Q: The target is glutathione transferase from Branchiostoma.

Target sequence: MTPERCGLTRGLSETTSMSEPGKPKLTYFNGRGQAESVRLVLAAAGVEFDEKYVETKDELEKLREGGDLLFLQLPLLEINGVKLVQVGAIVRHVARRAALYGKNNVESAKCDMLAEGARDFNEIFNALPFAPDRSAAEDEIQDNVLPRWLPIFEQALDDNGTGFLVGTGMTFADVALLEPLLTISELYPYALEDYSKLEDFLSYMREVPNLAKYLNSSHRKPPADDKYVELVQGILS

Starting binder: MKYKYENKNPRRRLQGEPVAAAIRRPAGEAEVRVYDSPDGKSVIVEIDVPDDDKGAQMLVEALMIMIGGFELIERRPN

Modelled complex:
């Protein structure tokens, strides 16, 4: 290596990549699901990306047989010559590279703690389209889920006192909280009216330039509908 | 209500914690257990929720469908 780096991708043993410095590529179903967390953190990081959609069971099985899905599940992110699975690992990889992970060890631990909580909260909304009785599931969300979870994150914002969950700037913990709040604003437009910190937080995060750009782009998928649910169930059966 | 699900693809990482979080109730009336089948060929998820908690039952069923790859093999009252 006579110059500064060999042909591509990352010094050290980072030469694993393919030789091309192309855009990251996200592989998932054509919908939000587990990939929306990845899309949001890529957007917050200012990282443009391409998408590949898995539309048939045969396509998924070919990916499984090809060995790219270590745990046989989507999403898959190809980024900087690395193929990553597991949403939490993918999000953290992007966050580290973009300085969205806190400024010290304590802040990073708080990011992990809050992001894991926000992910648990968000999975309820990811499951809603699959509910056999949607009306009953929405009653449960409004009667029990929102009153349990919203005060927790309201208090977390208030305790930190900066408008962010951790420290004085945006981290992937804020992006993780943004996701369910966006869904809540679509489903229950008045649910946040008694949570001023969450309401201000959602308003602020929507106006972050990179996030605003993403939310108005074709990468921002519509809410899951019956066709999406049927497709996913068919592929995963 | 007692649910028992089986996934015959044991290499898949199982995510039981979102289910437990969704159905958490005071006094620990809800429970999720994950273990290997006796023959070691599949992963079993057992879920207990109160019989009169229709909301929790609906969320369990929705989440397990969303996760995919699980077949419901038992659903019975406590």
């Amino acid at each position: 290596m006579t110059p500064e780096r060999c042909g591509l991708t990352r010094g050290l043993s980072e030469t694993t990549s393919m030789s091309e410095p192309g855009k990251p590529k996200l592989t998932y179903f054509n919908g939000r699901g587990q990939a929306e967390s990845v899309r949001l953190v890529l957007a917050a990081a200012g990282v443009e990306f391409d998408e590949k959609y898995v539309e048939t069971k045969d396509e998924l099985e070919k990916l499984r047989e090809g060995g790219d899905l270590l745990f046989l599940q989507l999403p898959l992110l190809e980024i900087n010559g690395v193929k990553l699975v597991q949403v939490g690992a993918i999000v953290r990889h992007v966050a580290r590279r973009a300085a969205l992970y806190g400024k010290n060890n304590v802040e990073s631990a708080k990011c992990d703690m809050l992001a894991e909580g926000a992910r648990d909260f968000n999975e309820i909304f990811n499951a809603l389209p699959f509910a056999p009785d949607r009306s009953a599931a929405e009653d449960e969300i409004q009667d029990n889920v929102l009153p349990r979870w919203l005060p927790i994150f309201e208090q977390a914002l208030d305790d930190n006192g900066t408008g962010f969950l951790v420290g004085t700037g945006m981290t992937f913990a804020d992006v993780a909280l943004l996701e369910p709040l966006l869904t809540i604003s679509e489903l229950y437009p008045y649910a946040l009216e008694d949570y001023s910190k969450l309401e201000d937080f959602l308003s602020y995060m929507r106006e972050v330039p990179n996030l605003a750009k993403y939310l108005n782009s074709s990468h921002r998928k519509p809410p899951a509908d019956d066709k999406y649910v049927e497709l996913v169930q068919g592929i995963l059966s | 209500m007692k649910y028992k699900y089986e996934n015959k693809n044991p290499r898949r990482r199982l995510q039981g914690e979102p289910v437990a979080a969704a159905i958490r109730r005071p006094a620990g009336e809800a429970e999720v257990r994950v273990y290997d089948s006796p023959d070691g060929k599949s992963v079993i998820v057992e879920i207990d929720v109160p019989d009169d908690d229709k909301g929790a039952q609906m969320l369990v069923e929705a989440l397990m469908i969303m996760i995919g790859g699980f077949e419901l093999i038992e659903r019975r009252p406590n």

A: All the structures and outcomes here are computed predictions, with no experimental check.

Q: What happens when binder Gly55 changes to Thr?

A: It scores above the start and becomes the baseline. Gly55, in the binder's second helix, only grazes target Ala136 and Glu140. Threonine hydrogen-bonds to Glu140 and rests against it and target Val145, plausibly giving the helix a foothold. The pose also shifts, and binder Arg25 gains a salt bridge to target Glu116, so the benefit may not all be local.

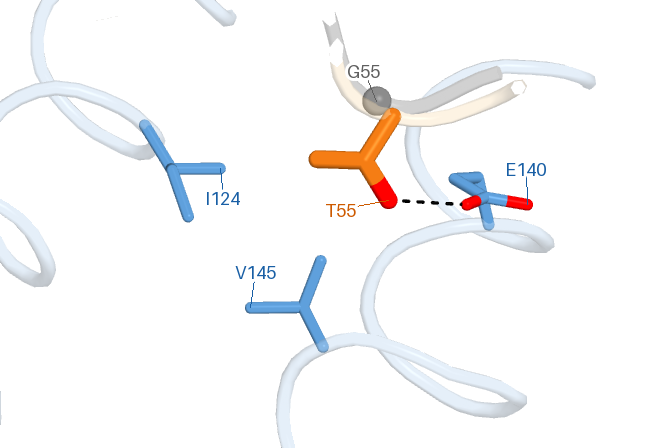
Gly55 to Thr, with the old residue in gray, the new one in orange, and target Ile124, Glu140 and Val145 in blue. The close-ups each come from a single predicted structure, whose polar contacts are dashed; the discussion ignores those that don't recur across predictions.

Q: And binder Glu61 to Asp?

A: That scores below the baseline and is dropped. Glu61, also in the second helix, lies against target Pro132, in a loop. Aspartate keeps the charge but is one carbon shorter, so it may not reach the proline. The variant has no reliable pose to confirm this.

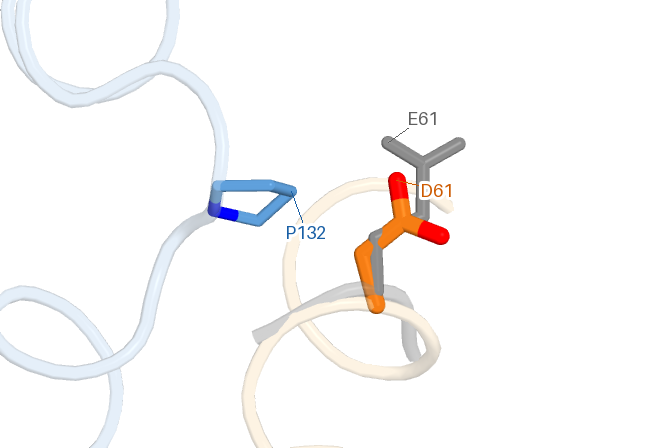
Binder Glu61 to Asp, beside target Pro132.

Q: What about binder Asn9 to Thr with Glu61 to Arg?

A: The pair scores far below the baseline and cannot be placed with confidence. Asn9 is a loop residue with no lasting target contact. Arginine reverses the charge facing target Pro132, making it the likelier cause, though this step cannot separate the two.

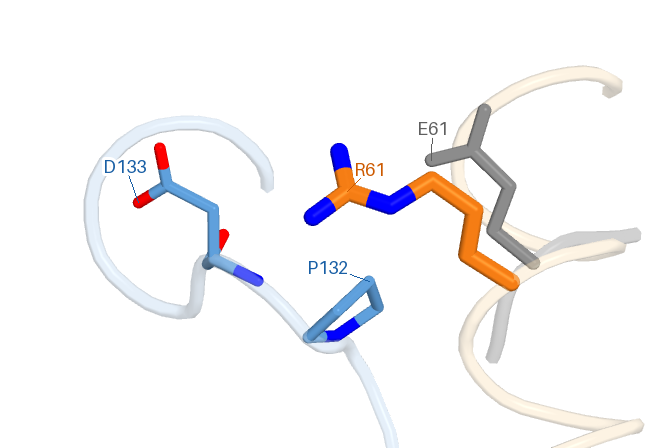
Binder Glu61 to Arg, near target Pro132 and Asp133.

Q: How do binder Arg12 to Ile and Met58 to Glu fare?

A: They score far below the baseline, leaving the pose uncertain. Arg12, in a loop, has no steady partner in the baseline, while Met58 rests on target Ala137 from the second helix. A glutamate there would bring negative charge to a nonpolar contact near target Glu140, which could be costly, but either change may contribute.

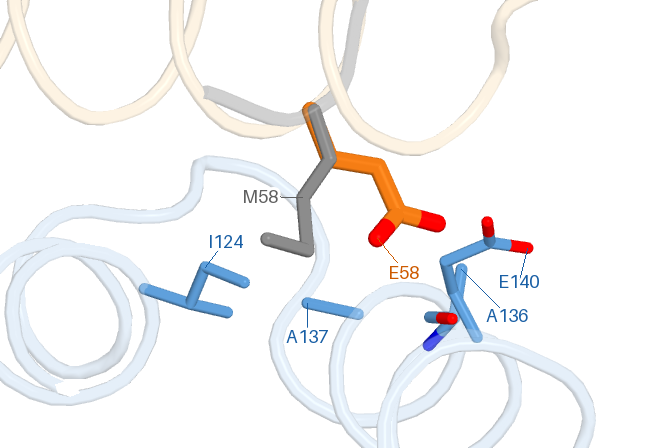
Met58 to Glu, with target Ile124, Ala136, Ala137 and Glu140.

Q: What follows from binder Arg25 to Met and Gly69 to Glu?

A: This variant also scores far below the baseline, without a dependable pose. Arg25, in the first helix, forms salt bridges with target Glu116 and Asp120 and hydrogen-bonds to the Glu116 backbone. A methionine side chain can do neither. Gly69 merely brushes target Ser237, but replacing it could restrict the binder's loop, so the cause stays open.

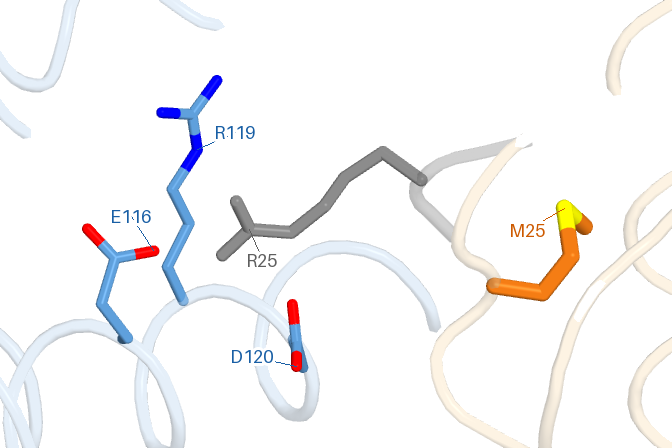
Arg25 to Met, with target Glu116, Arg119 and Asp120.

Q: And binder Arg12 to Tyr alone?

A: It scores level with the baseline and is not kept. Tyrosine leans on target Arg64 and hydrogen-bonds to it, where arginine has no regular contact, yet this brings no clear benefit. The position's tolerance hints that Met58 to Glu is the more damaging half of the earlier pair.

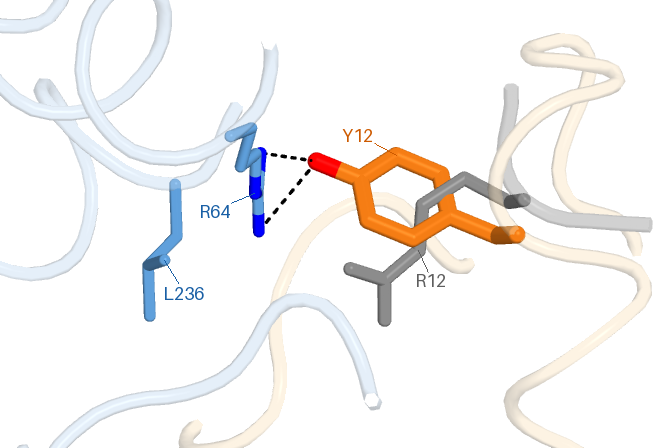
Arg12 to Tyr, with target Arg64 and Leu236.

Q: What about binder Thr55 to Arg plus Ala62 to Leu?

A: Together they score far below the baseline, and no trustworthy pose emerges. The step removes the threonine that bonds to target Glu140. It also enlarges Ala62, which nestles against target Ala127, Phe130 and Ala131 from the second helix. Lost bonding, crowding or both could be responsible.

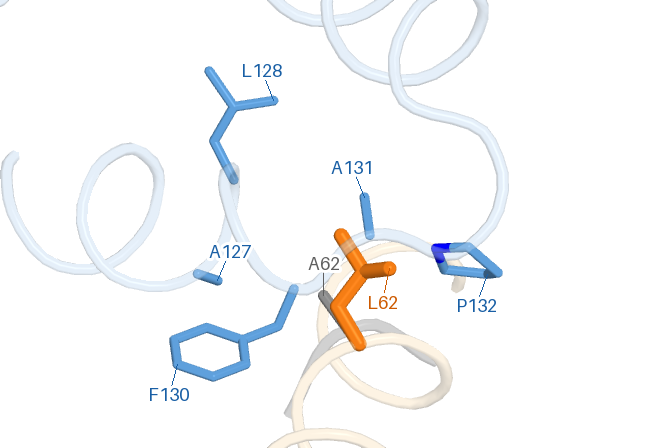
Ala62 to Leu, with target Ala127, Leu128, Phe130 and Ala131.

Q: How does binder Asn9 to Thr do by itself?

A: It scores about the same as the baseline, so Asn9 stays. Neither residue holds a target contact, and binder Leu63 slips off target Ala127 at no evident cost. This points to Glu61 to Arg as the source of the large drop when those changes come together.

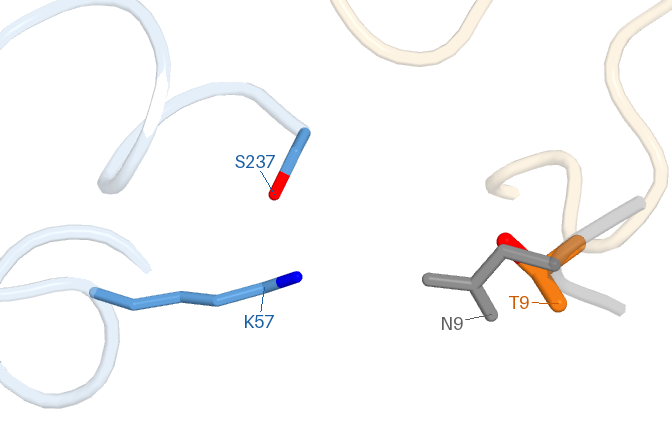
Asn9 to Thr, with target Lys57 and Ser237.

Q: What does binder Ile65 to Asn do?

A: It scores far above the baseline and is carried forward. Ile65, in the second helix, lies against target Phe130 and Pro132, with a backbone hydrogen bond to target Gln233. Asparagine keeps that bond and the proline contact, and adds a hydrogen bond to the Phe130 backbone. Binder Ile67 also gains a backbone hydrogen bond with target Ser237. A small amide probably suits this spot because the target helix ends here, leaving backbone groups available for pairing.

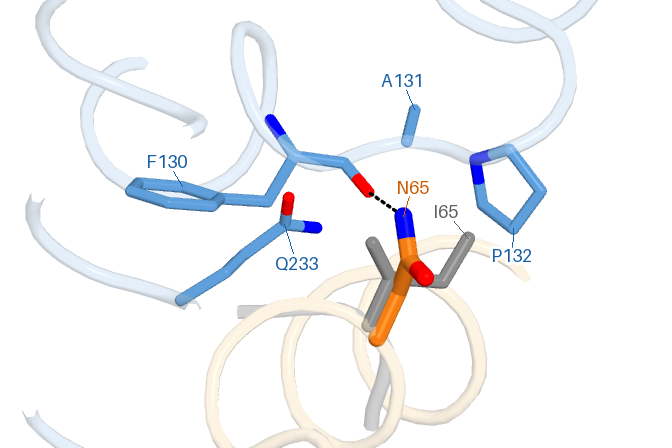
Ile65 to Asn, with target Phe130, Ala131, Pro132 and Gln233.

Q: And binder Ala22 to Leu with Ala62 to Met?

A: They score far below the new baseline. Position 22, in the first helix, has no steady target contact either way. Methionine at 62 keeps target Ala127 and Ala131 but trades Phe130 for Leu128. Both larger residues at 62 thus accompany large drops, suggesting that the close fit needs a small side chain, though neither is tested alone.

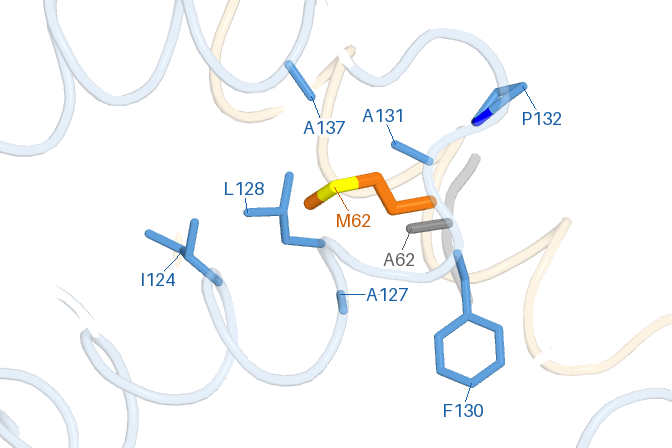
Ala62 to Met, with target Ala127, Leu128, Phe130 and Ala131.

Q: What about binder Arg25 to Asn?

A: The result is below the baseline, so arginine stays. Asparagine loses the salt bridges to target Glu116 and Asp120 and the bond to the Glu116 backbone, and finds no replacement. A long, positive side chain seems to suit this acidic patch despite target Arg119 nearby.

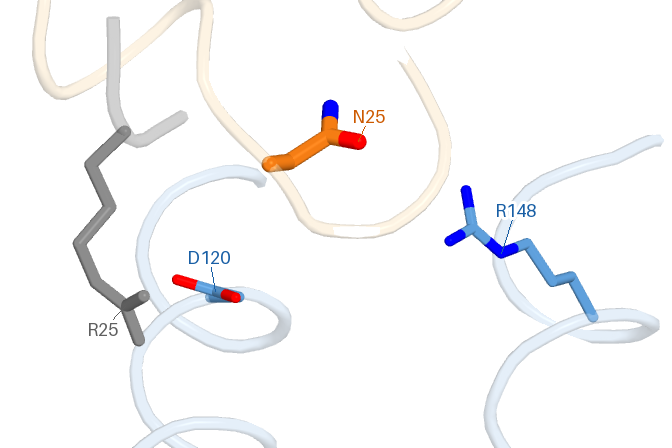
Arg25 to Asn, with target Asp120 and Arg148.

Q: How does binder Leu59 to Val compare?

A: It scores on a par with the baseline, which keeps leucine. Both side chains reach target Ile124 from the second helix, so a smaller aliphatic residue appears sufficient for this hydrophobic contact.

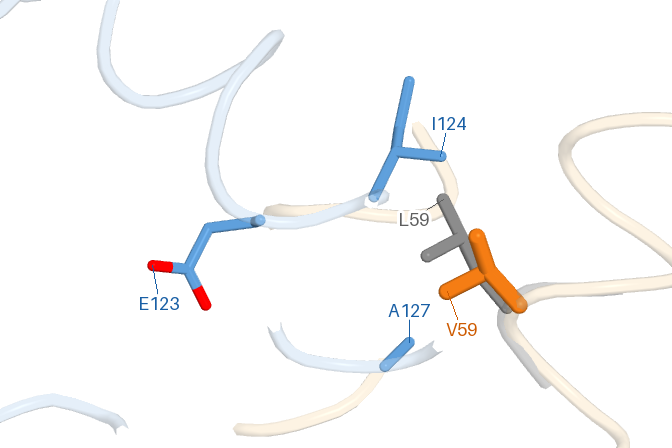
Leu59 to Val, with target Glu123, Ile124 and Ala127.

Q: What happens with binder Arg11 to His and Met66 to Leu?

A: This step scores below the baseline. Arg11, in a loop, forms a salt bridge with the target's Glu61, which histidine loses. In the second helix, leucine at 66 touches target Phe130 and Leu236 just as methionine does. The lost charge pair is the more visible explanation, but the altered shape at 66 may also matter.

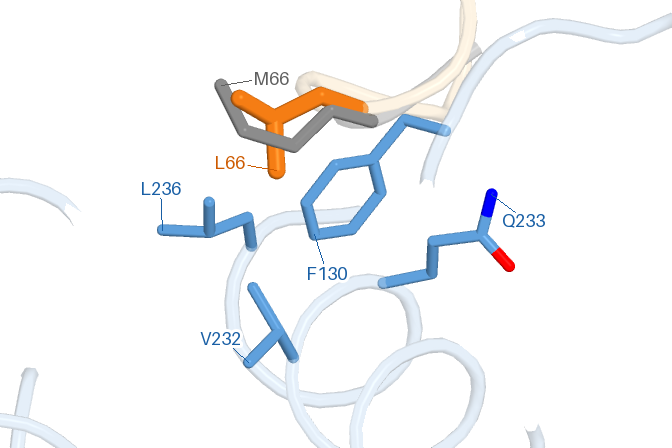
Met66 to Leu, with target Phe130, Val232, Gln233 and Leu236.

Q: And binder Pro18 to Phe with Met58 to Phe?

A: The pair scores above the baseline and replaces it. Pro18, in the first helix, hardly reaches target Gln73, whereas phenylalanine settles against target Leu72 and Gln73. At 58, the ring extends methionine's contact with target Ala137 to Ile124, Ala127, Ala131 and Ile141, apparently filling a hydrophobic patch between helices. Removing proline might also steady the binder's helix. Neither change can take the credit alone.

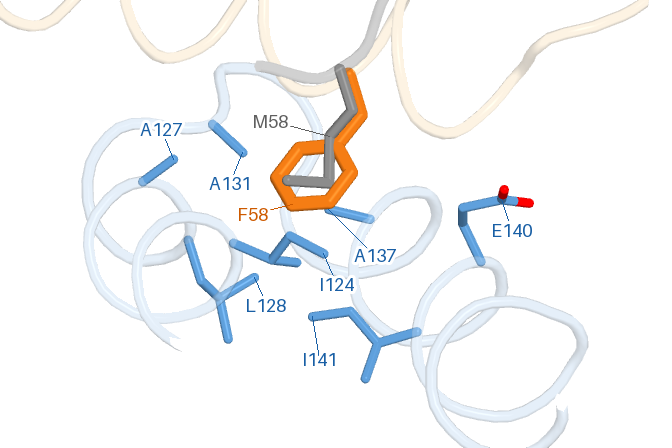
Met58 to Phe, with target Ile124, Ala127, Ala131, Ala137 and Ile141.

Q: What about binder Pro26 to Leu and Ile67 to Val?

A: These score above the baseline, and both are kept. Pro26, in the first helix, has no stable partner, while leucine lies along target Asp120 and Glu123, presumably against their carbon atoms. Valine at 67 loses the backbone bond to target Ser237 and just skims Leu236. Elsewhere, binder Arg12 gains a salt bridge to target Glu61, and binder Leu14 meets target Phe71. Better seating of the first helix may outweigh the lost bond, though the changes are not separated.

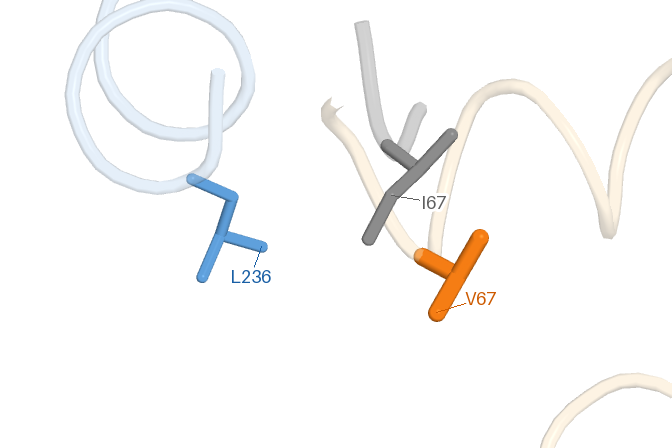
Ile67 to Val, beside target Leu236.

Q: How does binder Leu63 to Gly fare?

A: It scores below the baseline. Leu63 rests on target Ala127, and glycine gives up that contact while possibly loosening the second helix. Farther away, binder Arg12 loses target Glu61 and binder Leu14 loses target Phe71, so the effect seems to spread across the interface.

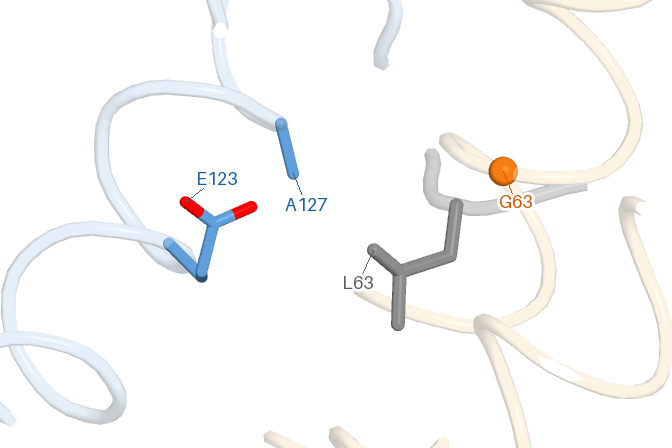
Leu63 to Gly, with target Glu123 and Ala127.

Q: And binder Arg11 to Met with Glu61 to Trp?

A: That combination scores far below the baseline. Arg11 now only grazes target Leu72, and methionine has no lasting contact. Tryptophan still touches target Pro132, while binder Lys54 loses target Glu140. These contacts do not readily explain so large a drop, although every variant replacing binder Glu61 loses ground.

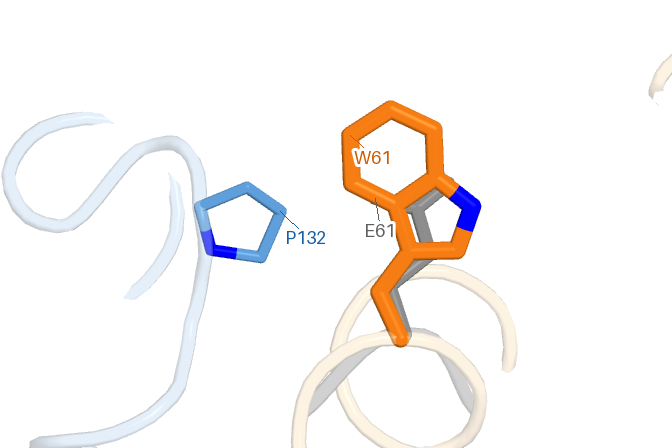
Binder Glu61 to Trp, beside target Pro132.

Q: What about binder Leu59 to Tyr and Leu63 to Tyr?

A: They score far below the baseline and are set aside. Position 59 moves from target Ile124 to Glu123 and Ala127, while position 63 nearly loses Ala127. Binder Leu14 and Phe18 also part from target Phe71 and Gln73, respectively. The two rings together may be too bulky for this helix face.

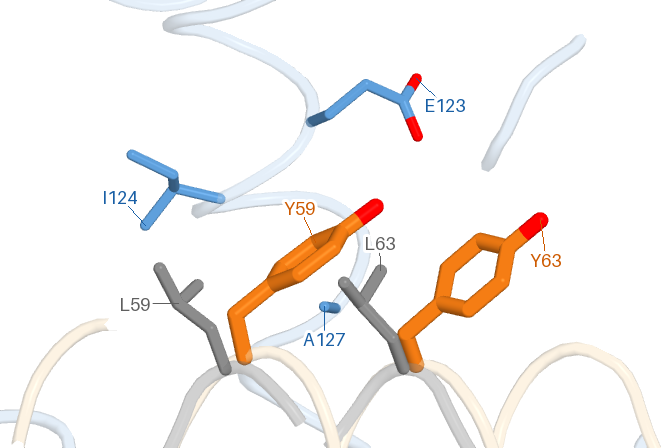
Leu59 to Tyr and Leu63 to Tyr, with target Glu123, Ile124 and Ala127.

Q: Which design comes out best?

A: The one combining Pro18 to Phe, Pro26 to Leu, Gly55 to Thr, Met58 to Phe, Ile65 to Asn and Ile67 to Val. It scores far above the start, with a confidently predicted interface.

Its sequence: MKYKYENKNPRRRLQGEFVAAAIRRLAGEAEVRVYDSPDGKSVIVEIDVPDDDKTAQFLVEALMNMVGGFELIERRPN

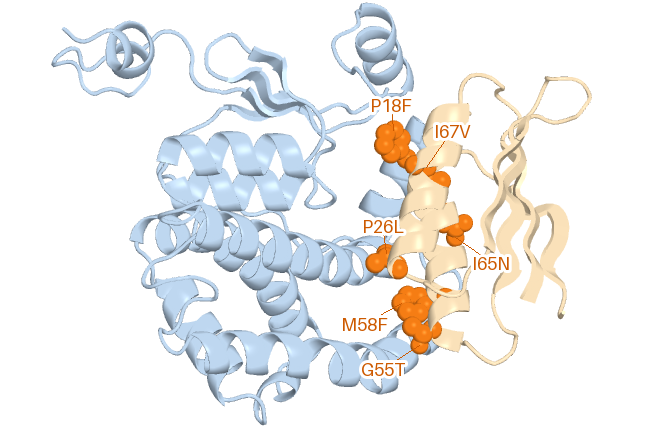
The whole final complex, with the target in pale blue, the binder in pale orange and side chains that differ from the start as orange spheres.

Q: What does this target want from a binder?

A: The predictions favor a helix laid across the target's hydrophobic patch around Ile124, Ala127 and Phe130, with a small polar residue toward each end. Binder Thr55 bonds to target Glu140, and binder Asn65 to the target's Phe130 backbone, and each helps as a single change. Along that helix, the favored binder has an aliphatic residue at 59, alanine at 62, leucine at 63 and glutamate at 61. Phenylalanine at 58 and methionine at 66 fit too, though they, like Ala62, are judged only through paired changes.

On the binder's first helix, the predictions favor arginine at 25 for target Glu116 and Asp120. Paired changes also support hydrophobic residues at 18, by the target's Phe71 to Gln73 loop, and at 26.

They argue against replacing binder Glu61, removing the charge at 25 or putting glycine at 63. Less certainly, they disfavor bulk at 62, an acid at 58 and tyrosines at both 59 and 63.